Designing a nanobody against a Saprospiraceae phage protein

The target, a phage protein from a Saprospiraceae bacterium: MKEPKLFEKAIDWAKKKGFSNIKANTEDYETPVKFARDGEEDQPFIPDITATRLGSKNYVEIALKTDDTARRVSKWKLLSTLAAMKSGKLFLLAPKGHKAFTVDLIKKHHINATVESI

The starting binder, a nanobody: QVQLQESGGGLVQPGGSLRLSCAASGRTGEINVMGWFRQAPGKGREFVASIIVGFEVKDYTDSVKGRFTISRDNAKNTMYLQMNNLKPEDTATYYCARHDENSGGIDYDGFKHWGQGTQVTVSS

Structure prediction before any mutation:
């Protein structure tokens, strides 16, 4: 579970970018809709943040180089696909020291996402 | 190479039902999205329904919600569209399509593989 301070920064970023209907996997917010593979209902992917802008559905993930790489890649591929189907995007918000790793990871795995600093 | 073949179209009276099938073959990436689109004469192709295979994540255009159900047979690599309470405005050529995240680059529209289409006609 990511620290509440990181969620505060990410939610602030989303508000400043004009997103609305913000759901977040942190206290005081409605938890985003989770996704599980058939037969793996005990290991769901829960988006960090979902939000809308101009009718689009967008996913915002706090990107840390300490996260499990394989599971994170699978999650981000799913979220990128879901966003594209709803005319939205996957945003990966990297704190100081995490951006270069995140950019390299999405390039290596061909993940369609926008990486930004927070 | 991805190949898609639709079947199950036909002529039906208003209020009737049809089930479309889409047989799929070929290698897919980790995330496999399939969908149904339709095109009425003189109109653009429009989204009807989609499913993310293995997650049972489904989506529908508003005009078919509650009447159409997308599904997949786990063993057969076959997608279905159950169409109930059909209306004349559902008359169209229906296409199955596959979105393949392994197709590279920025995939703005997502669906790159298409079947030949099957005709659905709803008429008295």
């Amino acid at each position: 579970m990511k620290e509440p301070k990181l969620f505060e920064k990410a939610i602030d970023w989303a508000k400043k970018k004009g997103f609305s209907n913000i759901k977040a996997n942190t206290e005081d917010y409605e938890t985003p809709v989770k996704f599980a593979r058939d037969g793996e209902e005990d290991q769901p992917f829960i988006p960090d943040i979902t939000a809308t802008r101009l009718g689009s559905k967008n996913y915002v993930e706090i990107a840390l180089k300490t996260d499990d790489t394989a599971r994170r890649v699978s999650k981000w591929k799913l979220l990128s696909t879901l966003a594209a189907m709803k005319s939205g995007k996957l945003f990966l918000l990297a704190p100081k020291g995490h951006k270069a790793f995140t950019v390299d990871l999405i390039k290596k795995h061909h993940i369609n996402a926008t990486v930004e600093s927070i | 190479q991805v190949q898609l073949q639709e079947s199950g179209g036909g002529l039906v009276q208003p209020g009737g039902s049809l089930r479309l099938s889409c047989a799929a073959s070929g290698r897919t990436g980790e995330i496999n999205v399939m969908g149904w689109f339709r095109q009425a004469p003189g109109k653009g192709r429009e989204f009807v329904a989609s499913i993310i295979v293995g997650f049972e994540v489904k989506d529908y255009t508003d005009s078919v919600k509650g009447r159409f159900t997308i599904s997949r047979d786990n063993a057969k690599n076959t997608m279905y569209l159950q169409m109930n309470n059909l209306k004349p405005e559902d008359t169209a050529t229906y296409y199955c399509a596959r979105h393949d995240e392994n197709s590279g680059g920025i995939d703005y529209d997502g669906f790159k593989h298409w079947g030949q289409g099957t005709q659905v006609t709803v008429s008295s």

The site combines a helical face, including target K77, L78, T81, L82 and M85, with loop residues F35 to D38 and F45. In the binder's CDR1 loop, E30 forms salt bridges with target R37 and K77, while I31 and V33 lie against the helix. In CDR2, I52, F55 and V57 cover hydrophobic target surface, G54 shares a backbone hydrogen bond with target D38, and D59 pairs with target K86.

Numbering is sequential along each chain, not by an antibody scheme. Structures and outcomes are computed, not measured: binding changes reflect how a structure prediction model rates each interface. Each round makes substitutions in the template, the best binder so far.

1. Problem: What does I106→F in CDR3 do to the starting design? Solution: Predicted binding is improved, and the variant becomes the template. I106 only grazes target N112, whereas F106 rests against target T81, A84 and M85. The broader ring probably covers this largely nonpolar stretch of helix better. Elsewhere, binder V57 gains target L82, and binder V33 loses target M85.

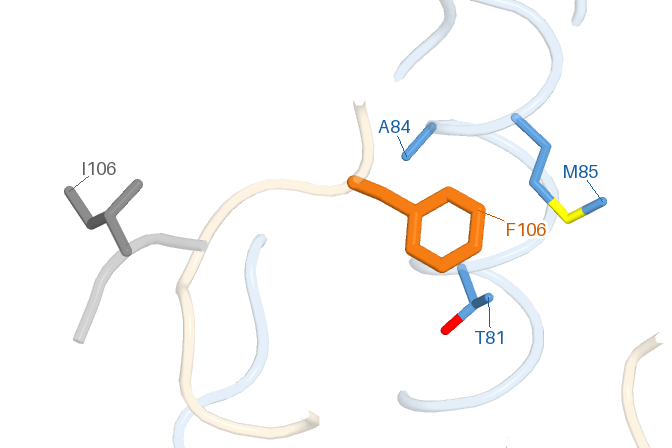
I106→F beside target T81, A84 and M85, with the old binder laid onto the new pose; the old side chain is gray, the new one orange and the target's residues blue. Each close-up shows one of several predicted models, with close polar atoms joined by dashes; some don't hold up in repeat predictions, and the text doesn't count them.

2. Problem: How does the charge reversal E30→R fare? Solution: It scores below the template. E30 bridges to target R37 and K77 and hydrogen-bonds to target S74, but R30 finds no lasting partner. Neighbouring binder I31 also trades target K77 and T81 for S74. The likely cause is a positive side chain facing a positive patch.

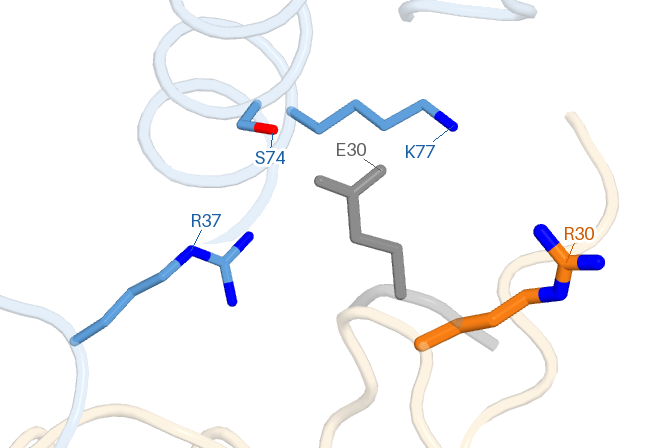
E30→R with target R37, S74 and K77.

3. Problem: What follows from I52→K in CDR2? Solution: Predicted binding is greatly reduced. I52 sits against target L78, L82 and M85, and with lysine there the model cannot place the binder reliably. Burying a charge among these hydrophobic side chains is presumably too costly.

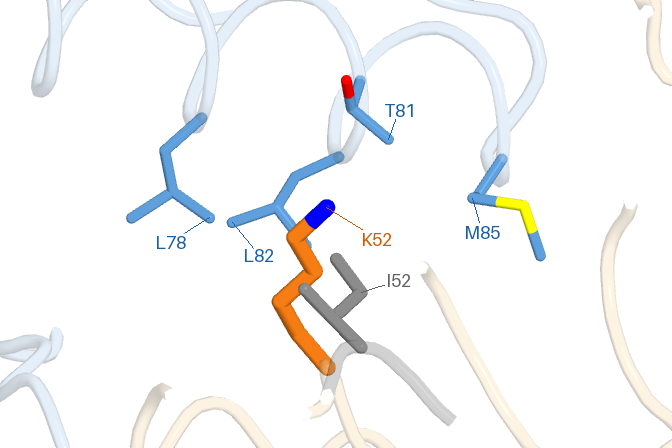
I52→K with target L78, T81, L82 and M85.

4. Problem: What is the joint effect of I31→T, S50→N, I52→V and V57→T? Solution: The set is expected to hurt. T31 gives up isoleucine's contacts with target K77, L78 and T81. The binder shifts, and its E30 loses target R37 and S74. There are gains: N50 hydrogen-bonds to target K86, T57 bonds to the backbone of target K34, and V52 reaches target F35 in place of M85. These apparently fail to repay the losses, though no single substitution can be blamed.

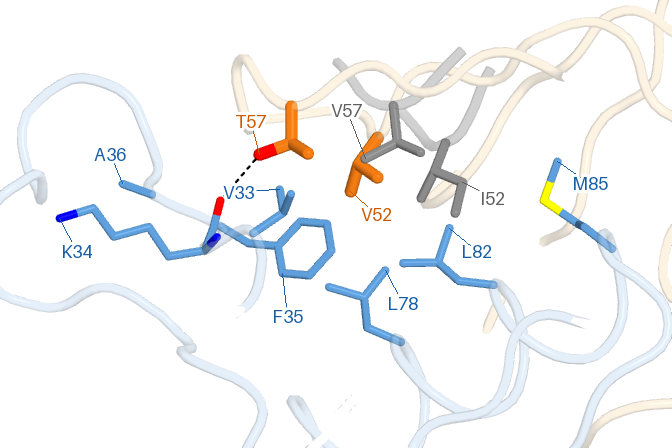
I52→V and V57→T with target K34, F35, L78, L82 and M85.

5. Problem: How do I52→T and E101→K fare together? Solution: The pair scores far below the template. I52 covers target L78, L82 and M85, and E101 forms a salt bridge with target K77; the variant has no dependable bound arrangement. Either a polar group in the hydrophobic patch or lysine facing lysine could be responsible.

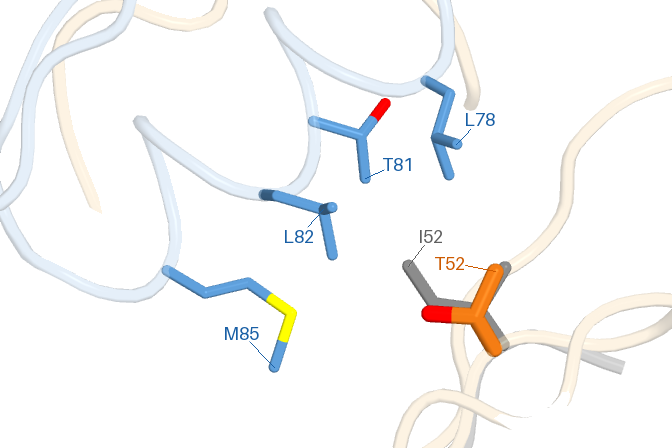
I52→T with target L78, T81, L82 and M85.

6. Problem: What happens with S50→V and F55→A? Solution: Predicted binding is sharply reduced. S50 only brushes target M85, but F55 spans target A36, R37, F45 and L78. Losing that ring is the likelier cause, although it is not tested alone and the variant's placement is too uncertain to show new contacts.

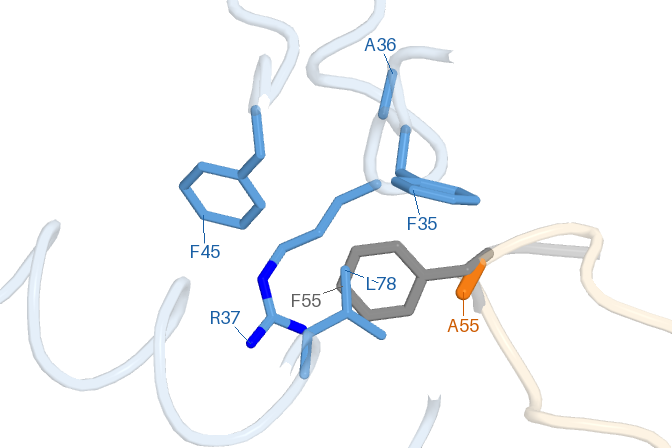
F55→A, laid onto the earlier design's pose, with target F35, A36, R37, F45 and L78.

7. Problem: What do H99→R and G104→P do in CDR3? Solution: Predicted binding is greatly improved, and both enter the template. Their own contacts explain little: H99 has no stable partner and R99 merely skims target A84 and M85, while P104 loses glycine's faint touch on target N112. Nearby, however, binder D107 gains a backbone hydrogen bond with target A84, and binder E101 settles against target K77, although binder E30 loses its bridge to that lysine. Proline restricts the backbone, so the pair may favor a better-fitting loop shape, but their contributions cannot be separated.

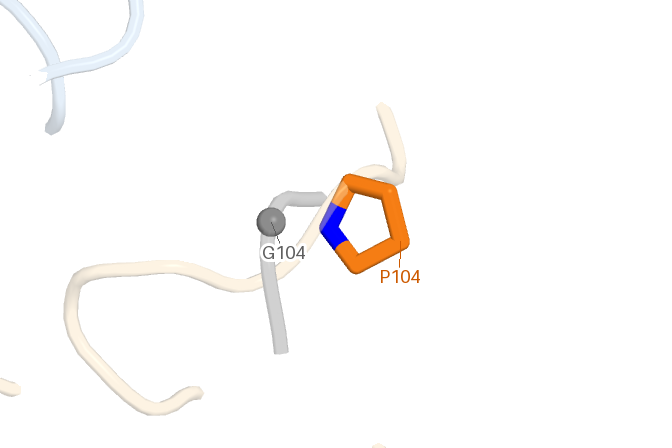
G104→P, with no target residue near enough to be drawn.

8. Problem: What is the effect of E56→G in CDR2? Solution: Predicted binding is essentially unchanged, and the template keeps E56. The glutamate lies near the like charge of target D38, which glycine only brushes. Any repulsion may be weak, or its relief may be offset by a more flexible backbone.

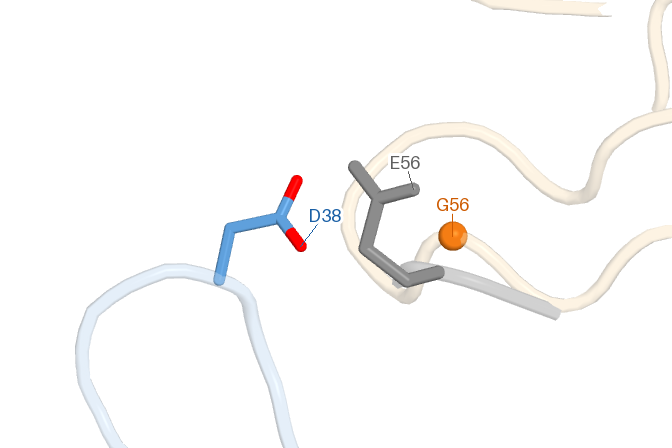
E56→G with target D38.

9. Problem: How does a variant with I52→P, N102→L, F106→L and D107→S compare? Solution: It scores below the template. P52 keeps target L78 but loses L82, and L106 keeps target A84 but loses S87 and K89. S107 preserves the backbone bond to target A84 without aspartate's hydrogen bonds to S87, while position 102 stays marginal beside target H110. Thinner contact in several places plausibly adds up.

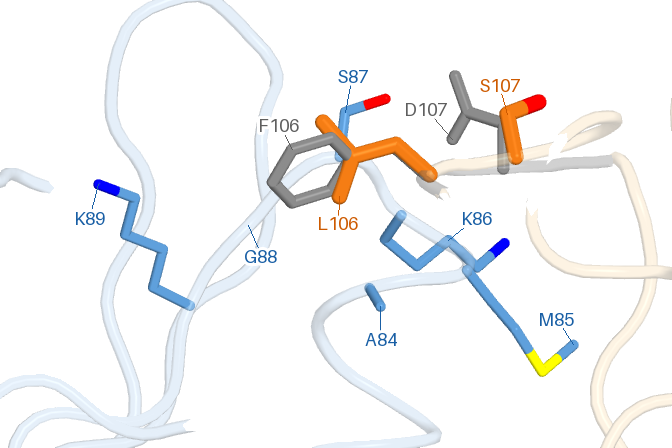
D107→S and F106→L with target A84 through K89.

10. Problem: What does T28→A do in CDR1? Solution: It scores about level with the template and is not kept. Neither side chain holds a contact with the target, which probably explains the indifference.

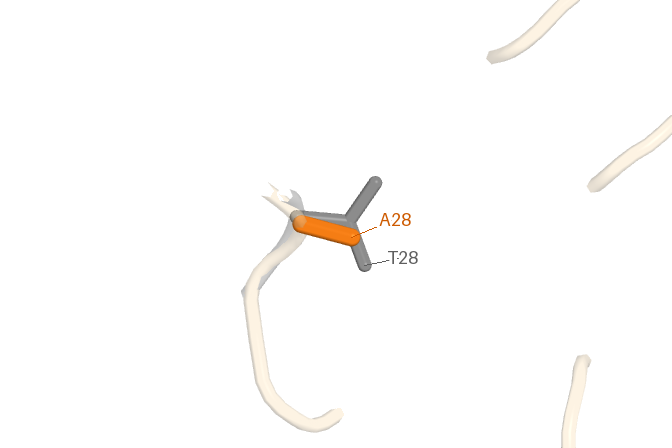
T28→A, with no target residue near enough to be drawn.

11. Problem: What comes of F55→I, R99→G, F106→W and F111→Y? Solution: Together they are expected to hurt badly. In the template, F55 lies against target A36, R37, F45 and L78, while R99, F106 and F111 gather around target A84 and M85. The variant yields no trustworthy complex. Both regions are altered at once, so the cause remains unresolved.

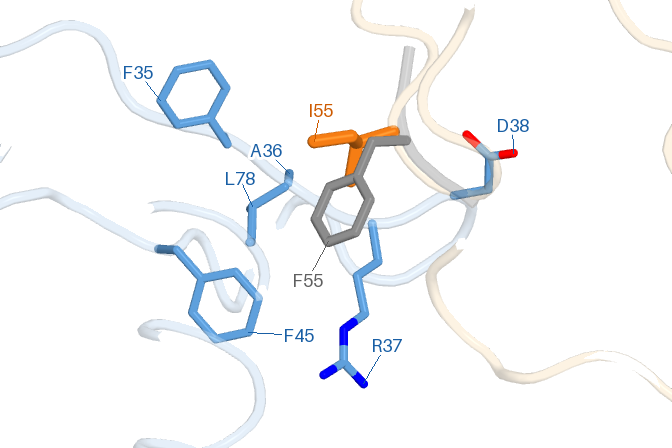
F55→I with target F35 through D38, F45 and L78.

12. Problem: What comes of E30→D, E56→G, V57→I and Y108→T? Solution: Together they are expected to help, and all pass into the template. The shorter D30 retains the salt bridge to target R37 and the hydrogen bond to S74. The larger I57 reaches target L82 as well as F35, and T108 drops a faint contact with target M85. Binder R99 gains a hydrogen bond to target T81, while binder I52 and D59 move onto target M85, leaving L82 and K86 respectively. Fuller hydrophobic packing may contribute, but only E56→G has been tried alone, and it was neutral.

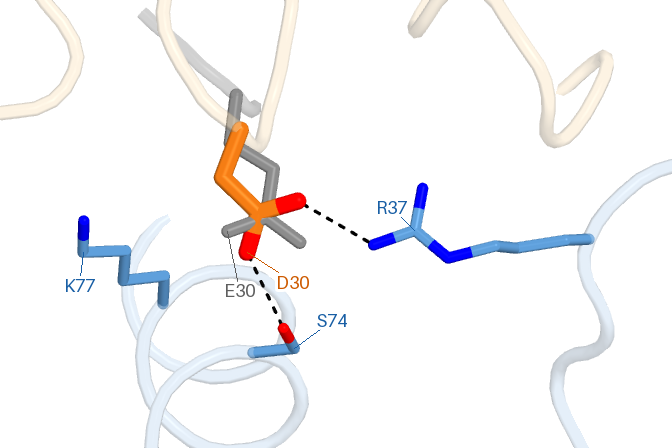
E30→D with target R37, S74 and K77.

13. Problem: Where do D30→E, G54→D, F55→L and S103→I leave the design? Solution: It scores far below the template. No reliable placement emerges, so only the old contacts offer clues. G54 bonds backbone to backbone with target D38, where an aspartate could bring crowding and repulsion. Leucine lacks the flat ring that F55 lays across the target loop, and S103 has a backbone hydrogen bond with target N112 that could be disturbed. E30, present in earlier templates, is the least likely culprit.

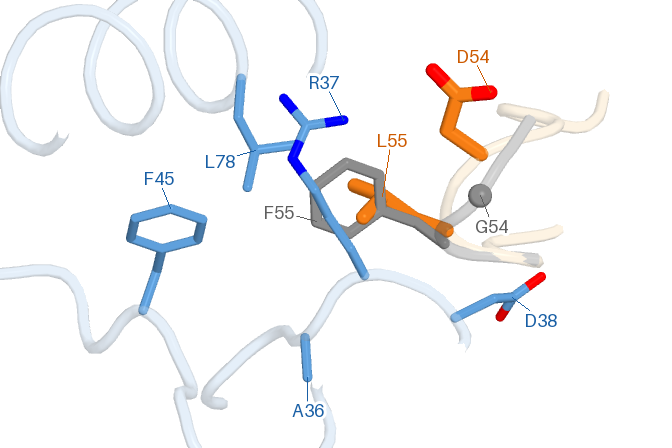
F55→L and G54→D with target A36, R37, D38, F45 and L78.

14. Problem: What results from I57→V, R99→G, N102→G and F106→Y? Solution: Predicted binding is reduced. G99 loses the hydrogen bond to target T81. N102 leans on target H110 and makes a backbone hydrogen bond with N112, whereas G102 hardly reaches either, and binder S103 also loses its bond to target N112. V57 and Y106 keep their predecessors' partners, so suspicion falls on the glycines, which may loosen CDR3.

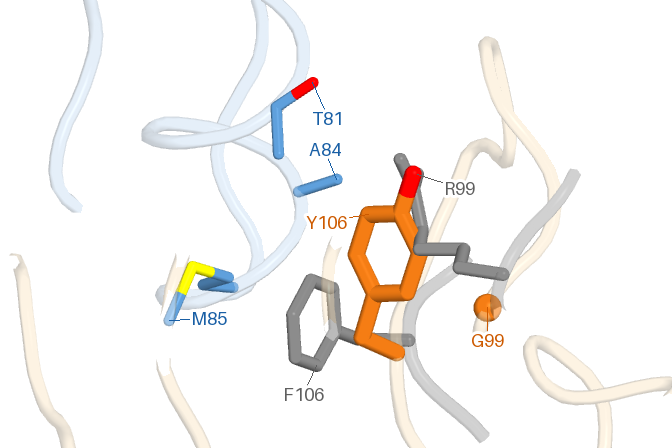
F106→Y and R99→G with target T81, A84 and M85.

15. Problem: How does E101→A fare in CDR3? Solution: The substitution is expected to hurt. Alanine still touches target K77 but cannot form glutamate's salt bridge. Binder I31 also loses target T81, while binder I52 regains target L82. This suggests that the charge at 101 matters beyond simple contact.

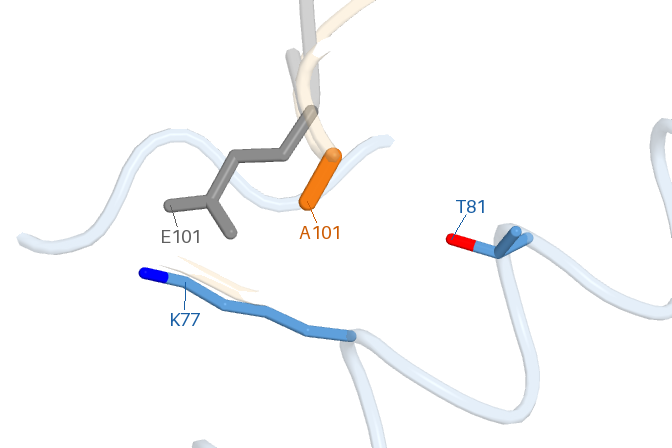
E101→A with target K77 and T81.

16. Problem: What do D30→H and V33→D do in CDR1? Solution: Predicted binding is greatly reduced. Histidine removes the negative partner of target R37, and aspartate puts a charge where binder V33 skirts target T81. Either could be damaging, and the modelled complex is too uncertain to distinguish them.

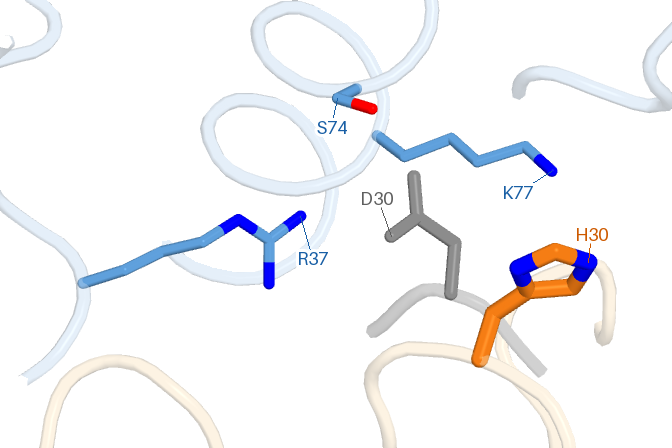
D30→H, laid onto the earlier design's pose, with target R37, S74 and K77.

The best design overall is the template from round 12: QVQLQESGGGLVQPGGSLRLSCAASGRTGDINVMGWFRQAPGKGREFVASIIVGFGIKDYTDSVKGRFTISRDNAKNTMYLQMNNLKPEDTATYYCARRDENSPGFDTDGFKHWGQGTQVTVSS

It carries E30→D, E56→G, V57→I, H99→R, G104→P, I106→F and Y108→T. It scores far above the starting design, and its interface is predicted with confidence.

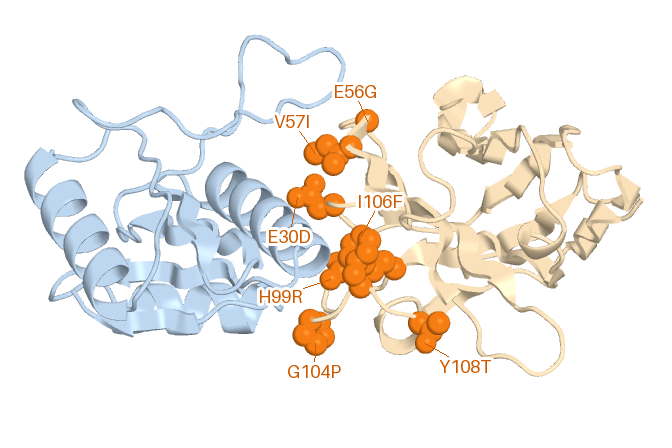
The final complex, with the target pale blue, the binder pale orange and side chains that differ from the start as orange spheres.

The predictions favor a binder with a hydrophobic centre. Binder I31, I52 and I57 cover the target helix and neighbouring F35. An aromatic F55 spans target loop and helix, next to a G54 whose backbone bonds to target D38. At binder position 106, phenylalanine suits target A84 and M85 better than isoleucine does.

Around that centre, they favor acidic side chains at binder positions 30 and 101, facing target R37 and K77. In CDR3 they favor R99 and P104 as a pair, with N102 and S103 bonding to target N112. Binder positions 28 and 56 tolerate the smaller residues tried.

The clearest things to avoid are lysine at 52, a positive charge at 30 and loss of the acid at 101. Replacing F55, adding aspartate at 33 or 54, and putting glycine at 99 or 102 also accompany reduced predicted binding, though only in combination with other substitutions.